Client: How does a nanobody grip a largely helical patch where small and branched nonpolar side chains lie among charged ones? My target is a heavy-metal-associated domain-containing protein from Mucilaginibacter, possibly just one domain of it.

Target: MAASKTILFKTSMKCAGCVASVTPGLDALKEVRSWKADVSGAEKTLTVDAEETAIPIVVAVLEKVGFKAERIS

Starting nanobody: QVQLQESGGGLVQAGGSLRLSCAASGNTDDIIFTGWYRQAPGKERELVAGINSSGETAYADSVKGRFTISRDNAKNTVYLQMNSLKPEDTAVYYCAVLDISVLLSGRLPAYWGQGTQVTVSS

In silico complex, binder last:
């Protein structure tokens, strides 16, 4: 069983409504153990506890809903 | 509905190479991710390589540097090039796709191929 990692993304999500729109997609991913968005600061971030193989999935979910995601860790 | 057909499996000596193909047909417009999974006897199915709609890839540590995933959009086909094969790579390999419209409706939306056997002899 591969260990999950803490992966940090910079995102274009700006508000709670943006986070709500991606929540069903992210919650449905078995490859993601947990996630947290922080849109309160200057830099909008998404933190994901998942295997590295999930990174393209997470990026694709955000992009399809209309947001960008760029790994910064 | 999406149908997936895997091909390219077989018996190969350790150190050899195989190229798997996963051809998708049907309603492919909402596919956001295609992954190659494998399941060896007595083990859980594991994701070994994946590619998303924008072309980003990721690999399990056990196959990095040996396996390469790629996509031909004109053919709706995803490939897994497997080099430097080891007996530990012996498994049934499945392709699976993730459909965003089904995912956002709260269903578990992977469509799976029937699998192709890869056997690596020492």
């Amino acid at each position: 069983m591969a260990a999950s990692k803490t992966i940090l993304f910079k995102t274009s999500m700006k508000c709670a409504g943006c986070v709500a729109s991606v929540t069903p997609g992210l919650d449905a991913l078995k490859e993601v153990r947990s996630w947290k968005a922080d849109v309160s600061g200057a830099e909008k971030t998404l933190t994901v506890d998942a295997e590295e193989t999930a990174i393209p999935i997470v990026v694709a979910v955000l992009e399809k809903v209309g947001f960008k995601a760029e790994r910064i860790s | 509905q999406v149908q997936l057909q895997e091909s390219g499996g077989g018996l190969v000596q350790a150190g050899g190479s195989l190229r798997l193909s996963c051809a998708a047909s049907g309603n492919t417009d909402d596919i956001i991710f295609t992954g190659w999974y494998r399941q060896a006897p007595g083990k859980e199915r594991e994701l070994v390589a994946g590619i998303n709609s924008s072309g980003e890839t990721a690999y399990a540590d056990s196959v990095k540097g040996r396996f390469t995933i790629s996509r031909d959009n004109a053919k709706n086909t995803v490939y897994l090039q497997m080099n430097s094969l080891k007996p530990e790579d012996t498994a049934v390999y499945y392709c699976a796709v993730l459909d965003i419209s089904v995912l956002l409706s709260g269903r578990l939306p992977a469509y799976w191929g029937q699998g192709t056997q890869v056997t690596v002899s020492s």

Consultant: It must cover the greasy surface while accommodating the charges. Every structure and binding effect here comes from prediction, with no measurement behind it. Numbering runs sequentially along each chain, rather than by an antibody scheme.

Client: The first round changes aspartate 29 to glutamine in CDR1, where it grazes the target's Lys64. Does that enhance binding?

Consultant: No, predicted binding is essentially unaltered. Glutamine also just brushes Lys64, so the charge seems to matter little. Asp29 stays.

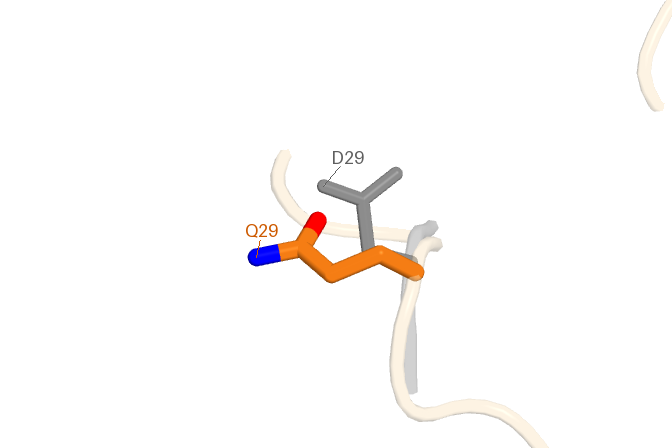
Aspartate 29 to glutamine; close-ups show old side chains gray, new ones orange and any nearby target residues blue. In every panel, a dashed line is a polar contact in that particular model; the text counts only contacts that most of the models share.

Client: CDR1's Phe33 rests against the target's Pro56 and Ile57. Is phenylalanine 33 to leucine worth pursuing?

Consultant: No, it is predicted to bind worse, with no reliable placement on the target. Leucine may lack the ring's broad face.

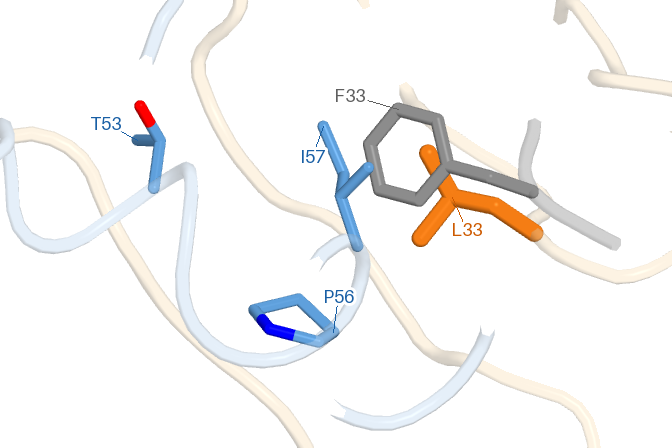
Phenylalanine 33 to leucine, with target Thr53, Pro56 and Ile57.

Client: CDR3's Ser105 has no lasting target contact. What consequence does serine 105 to glycine have?

Consultant: Predicted binding becomes stronger, making this the incumbent. Glycine skims the target's Pro24, and the binder's Ser54 gains a hydrogen bond to target Glu63. A more flexible loop may let the nanobody settle differently.

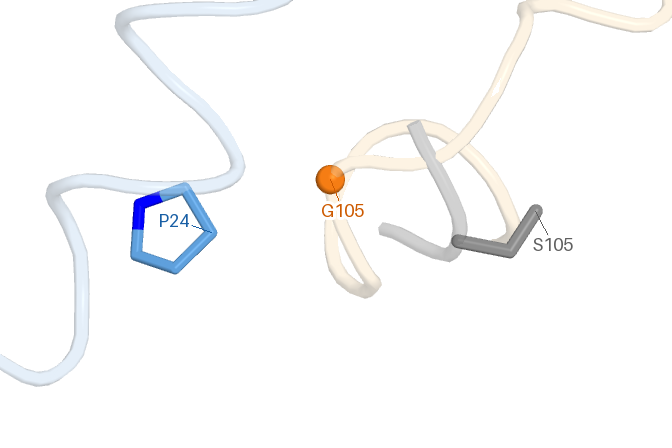
Serine 105 to glycine near target Pro24, with the old binder overlaid on the new pose.

Client: Back at the ring against target Pro56 and Ile57, does phenylalanine 33 to aspartate improve or worsen binding?

Consultant: It worsens it greatly in the prediction, leaving no dependable pose. A carboxylate would be costly to bury against nonpolar side chains.

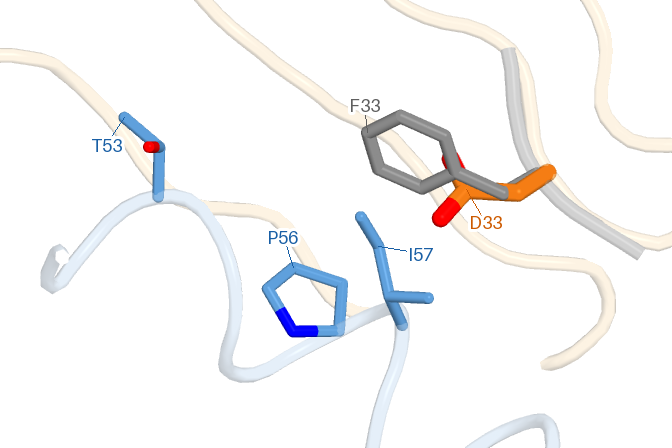
Phenylalanine 33 to aspartate, overlaid on the earlier pose, with target Thr53, Pro56 and Ile57.

Client: CDR2's Asn52 hydrogen-bonds to the target's Pro56 backbone and contacts Pro56 and Ala60. Is asparagine 52 to serine a gain or a loss?

Consultant: Seemingly a large loss, and the modelled docking becomes uncertain. Serine may be too short to supply that bond.

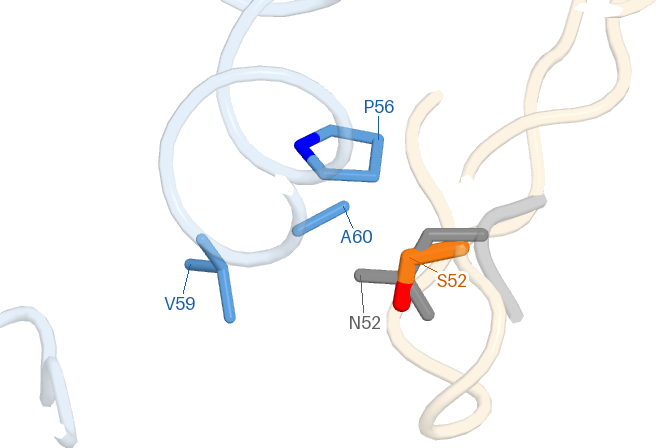
Asparagine 52 to serine, with target Pro56, Val59 and Ala60.

Client: In the incumbent, CDR3's Ile100 leans on target Lys64. Does isoleucine 100 to glutamine enhance binding?

Consultant: No, computed binding is about level. Glutamine keeps the contact and adds a hydrogen bond to Lys64, perhaps only repaying the cost of shedding water. Ile100 stays.

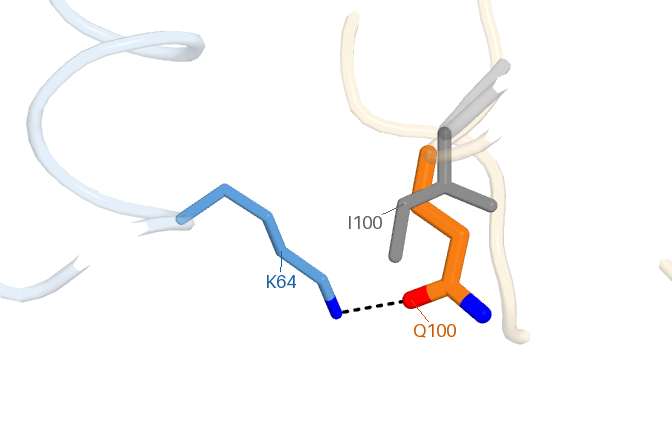
Isoleucine 100 to glutamine, with target Lys64.

Client: CDR2's Glu56 lies against target Val59. Is glutamate 56 to phenylalanine worth pursuing?

Consultant: No, it should bind worse, and no convincing pose emerges. The neighbor is nonpolar, but a rigid ring may fit poorly.

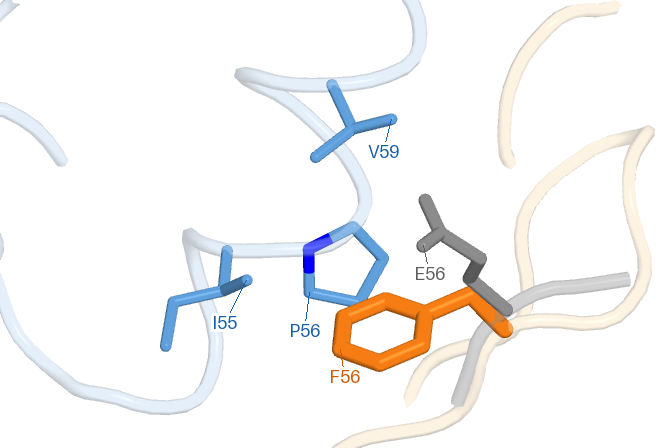
Glutamate 56 to phenylalanine, with target Ile55, Pro56 and Val59.

Client: CDR3's Val102 touches target Gly25. What follows from valine 102 to serine?

Consultant: Predicted binding becomes weaker. Serine makes no steady contact. The binder's Leu103 picks up Gly25, but its Asn52 loses target Ala60 and its Leu98 loses target Ile57. Valine may help seat the whole loop.

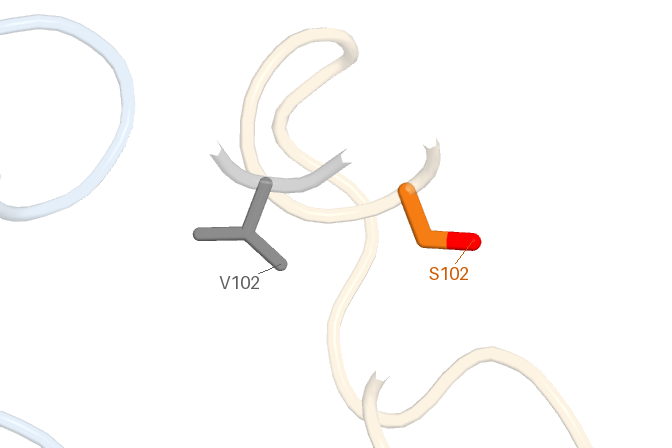
Valine 102 to serine, with the old binder overlaid on the new pose.

Client: CDR2's Gly50 just reaches target Pro56. Does glycine 50 to asparagine improve or worsen binding?

Consultant: It sharply worsens predicted binding, with no trustworthy pose. There is probably too little room for that side chain.

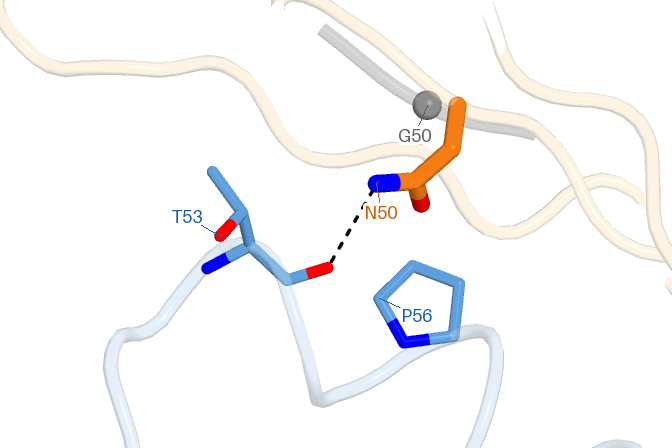
Glycine 50 to asparagine, with target Thr53 and Pro56.

Client: CDR2's Thr57 also grazes target Pro56. Is threonine 57 to tyrosine a gain or a loss?

Consultant: Seemingly a wash in the model. Tyrosine touches Pro56 just as lightly, suggesting it points mostly away, while the binder's Leu98 loses target Ile57. Thr57 stays.

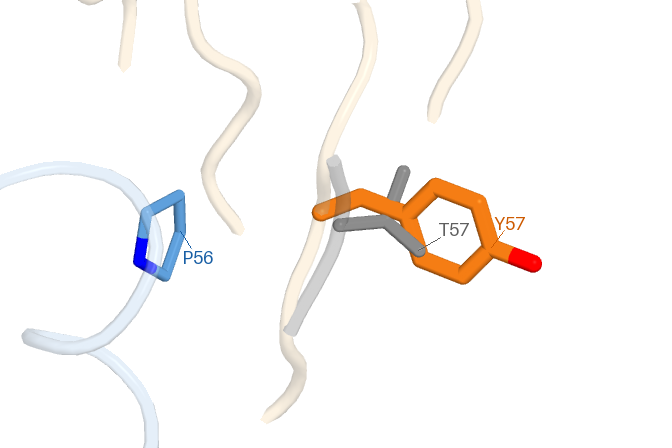
Threonine 57 to tyrosine, with target Pro56.

Client: Does phenylalanine 33 to tyrosine, at the contact with target Pro56 and Ile57, enhance binding?

Consultant: No, it greatly reduces predicted binding and leaves the pose unresolved. Together with leucine and aspartate, this suggests a snug nonpolar site that wants a ring but cannot accommodate a hydroxyl.

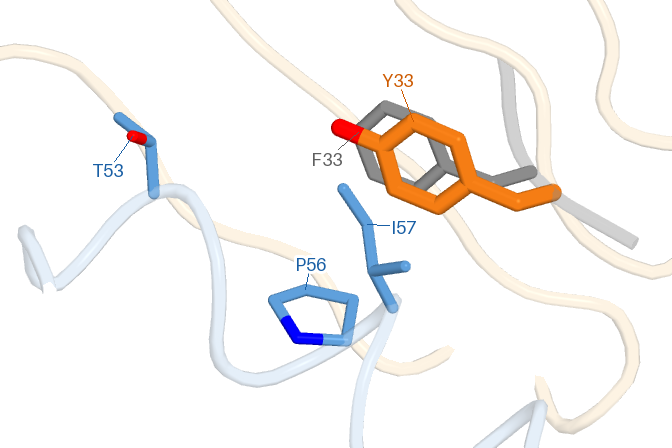
Phenylalanine 33 to tyrosine, with target Thr53, Pro56 and Ile57.

Client: Is asparagine 52 to tyrosine worth pursuing, where the amide bonds to target Pro56 beside Ala60?

Consultant: No, it is expected to bind far worse, without a credible pose. The ring probably crowds the helix and misplaces the hydrogen-bond donor.

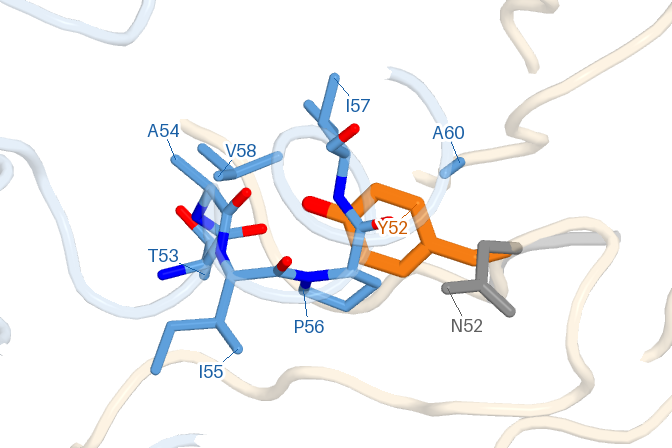
Asparagine 52 to tyrosine, overlaid on the earlier pose, with target residues including Pro56, Ile57 and Ala60.

Client: What does asparagine 52 to isoleucine do at that same Pro56 and Ala60 contact?

Consultant: Predicted binding becomes much weaker, again with uncertain docking. Isoleucine is similar in size, but its side chain cannot hydrogen-bond. The substitutions here all suggest a need for a precisely placed donor.

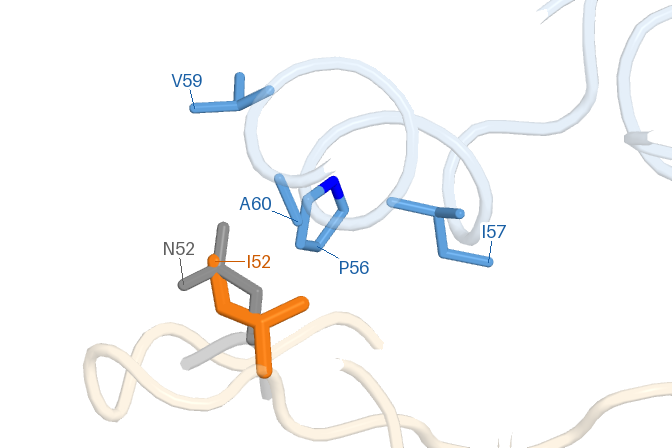
Asparagine 52 to isoleucine, with target Pro56, Ile57, Val59 and Ala60.

Client: CDR2's Ser54 hydrogen-bonds to target Glu63. Does serine 54 to arginine improve or worsen binding?

Consultant: It worsens it greatly in the model, which finds no settled arrangement. Opposite charges attract, but arginine may be too long for a gap that serine spans.

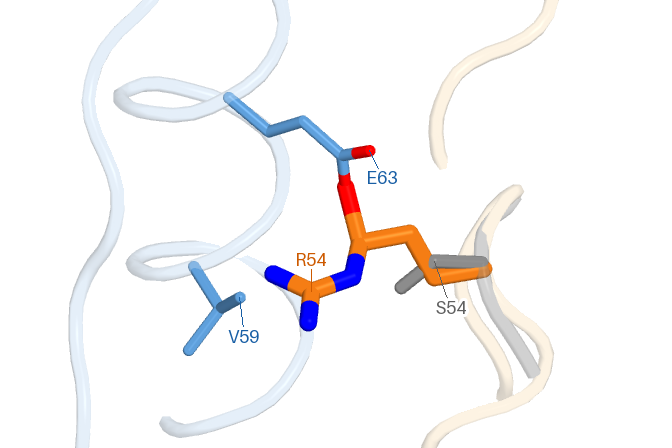
Serine 54 to arginine, with target Val59 and Glu63.

Client: In the incumbent, CDR3's Leu103 contacts target Val61 and Lys64. Is leucine 103 to phenylalanine a gain or a loss?

Consultant: Seemingly a gain, so this becomes the incumbent. The predicted pose shifts, putting the ring against target Ala28. The binder's Leu108 gains a backbone-to-backbone hydrogen bond with Ala28, and its Ile100 reaches target Val61. Meanwhile, binder Ile32 loses target Lys64, and binder Tyr37 loses a hydrogen bond to target Glu31. The benefit may come from this overall reseating.

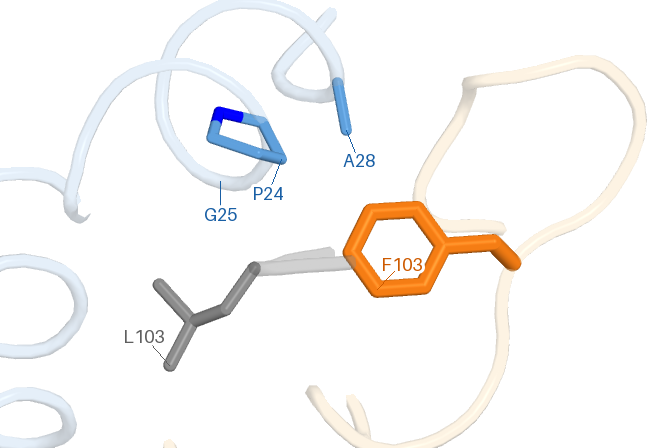
Leucine 103 to phenylalanine, with target Pro24, Gly25 and Ala28, and the old binder overlaid on the new pose.

Client: The binder's Glu56 still touches target Val59. Does glutamate 56 to methionine enhance binding?

Consultant: Yes, it enhances predicted binding and becomes the incumbent. Methionine contacts the target's Ile55 and Pro56 as well as Val59. Its flexible, uncharged chain can probably follow this surface better than phenylalanine's ring.

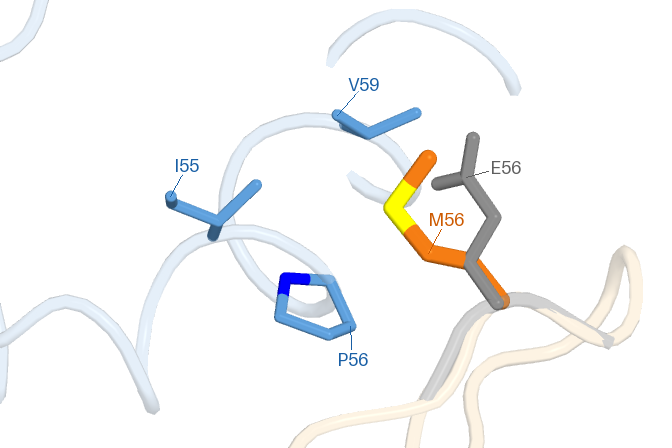
Glutamate 56 to methionine, with target Ile55, Pro56 and Val59.

Client: With Met56 covering target Ile55, Pro56 and Val59, is methionine 56 to arginine worth pursuing?

Consultant: No, it is predicted to bind far worse, with no reliable pose. Arginine is flexible too, but brings charge to a greasy patch, and the target's nearby Arg71 may repel it.

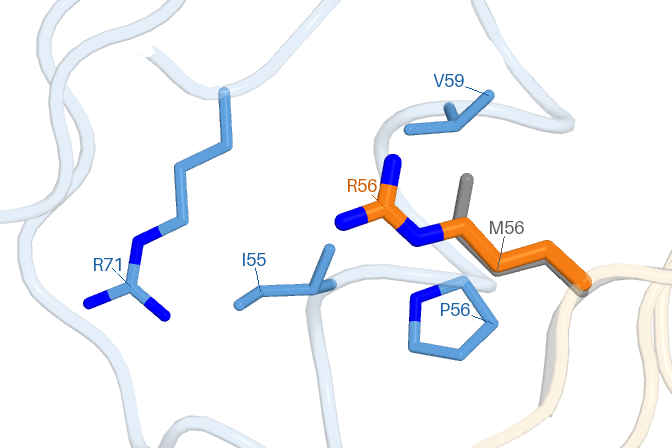
Methionine 56 to arginine, with target Ile55, Pro56, Val59 and Arg71.

Client: Which design comes out best overall?

Consultant: The one carrying serine 105 to glycine, leucine 103 to phenylalanine and glutamate 56 to methionine. Its predicted binding is far better than the starting design's, though confidence in the interface is only moderate.

Final nanobody: QVQLQESGGGLVQAGGSLRLSCAASGNTDDIIFTGWYRQAPGKERELVAGINSSGMTAYADSVKGRFTISRDNAKNTVYLQMNSLKPEDTAVYYCAVLDISVFLGGRLPAYWGQGTQVTVSS

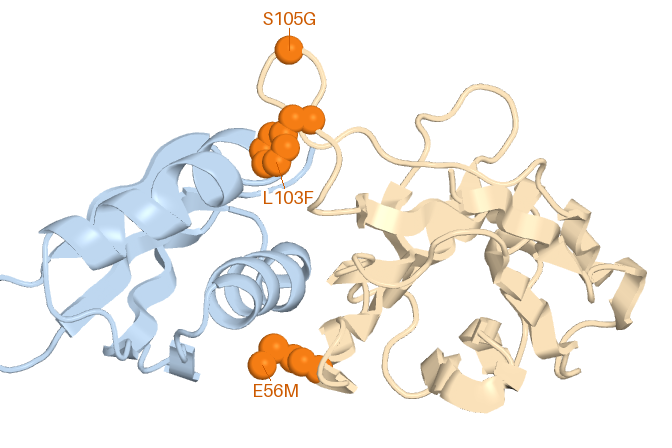
The final complex, with the target pale blue, the binder pale orange and changed side chains as orange spheres.

Client: So what does this target want from a binder?

Consultant: The predictions favor a close fit around the target's Pro56. On the binder, that means phenylalanine at 33, asparagine at 52 bonding to the target's backbone, tiny glycine at 50 and flexible, nonpolar methionine at 56. Small, polar Ser54 suits target Glu63.

In CDR3, they favor valine at 102, phenylalanine at 103 against target Ala28, and glycine at 105, with Leu108's backbone also bonding to Ala28. The binder's Asp30 forms a salt bridge with target Lys64, though no edit probes its importance. Binder positions 29, 57 and 100 tolerate the substitutions tried without clear benefit.

The predictions argue against charge on the nonpolar patch, extra bulk at binder positions 50, 52 and 54, an aromatic ring at 56, and even a conservative replacement for Phe33.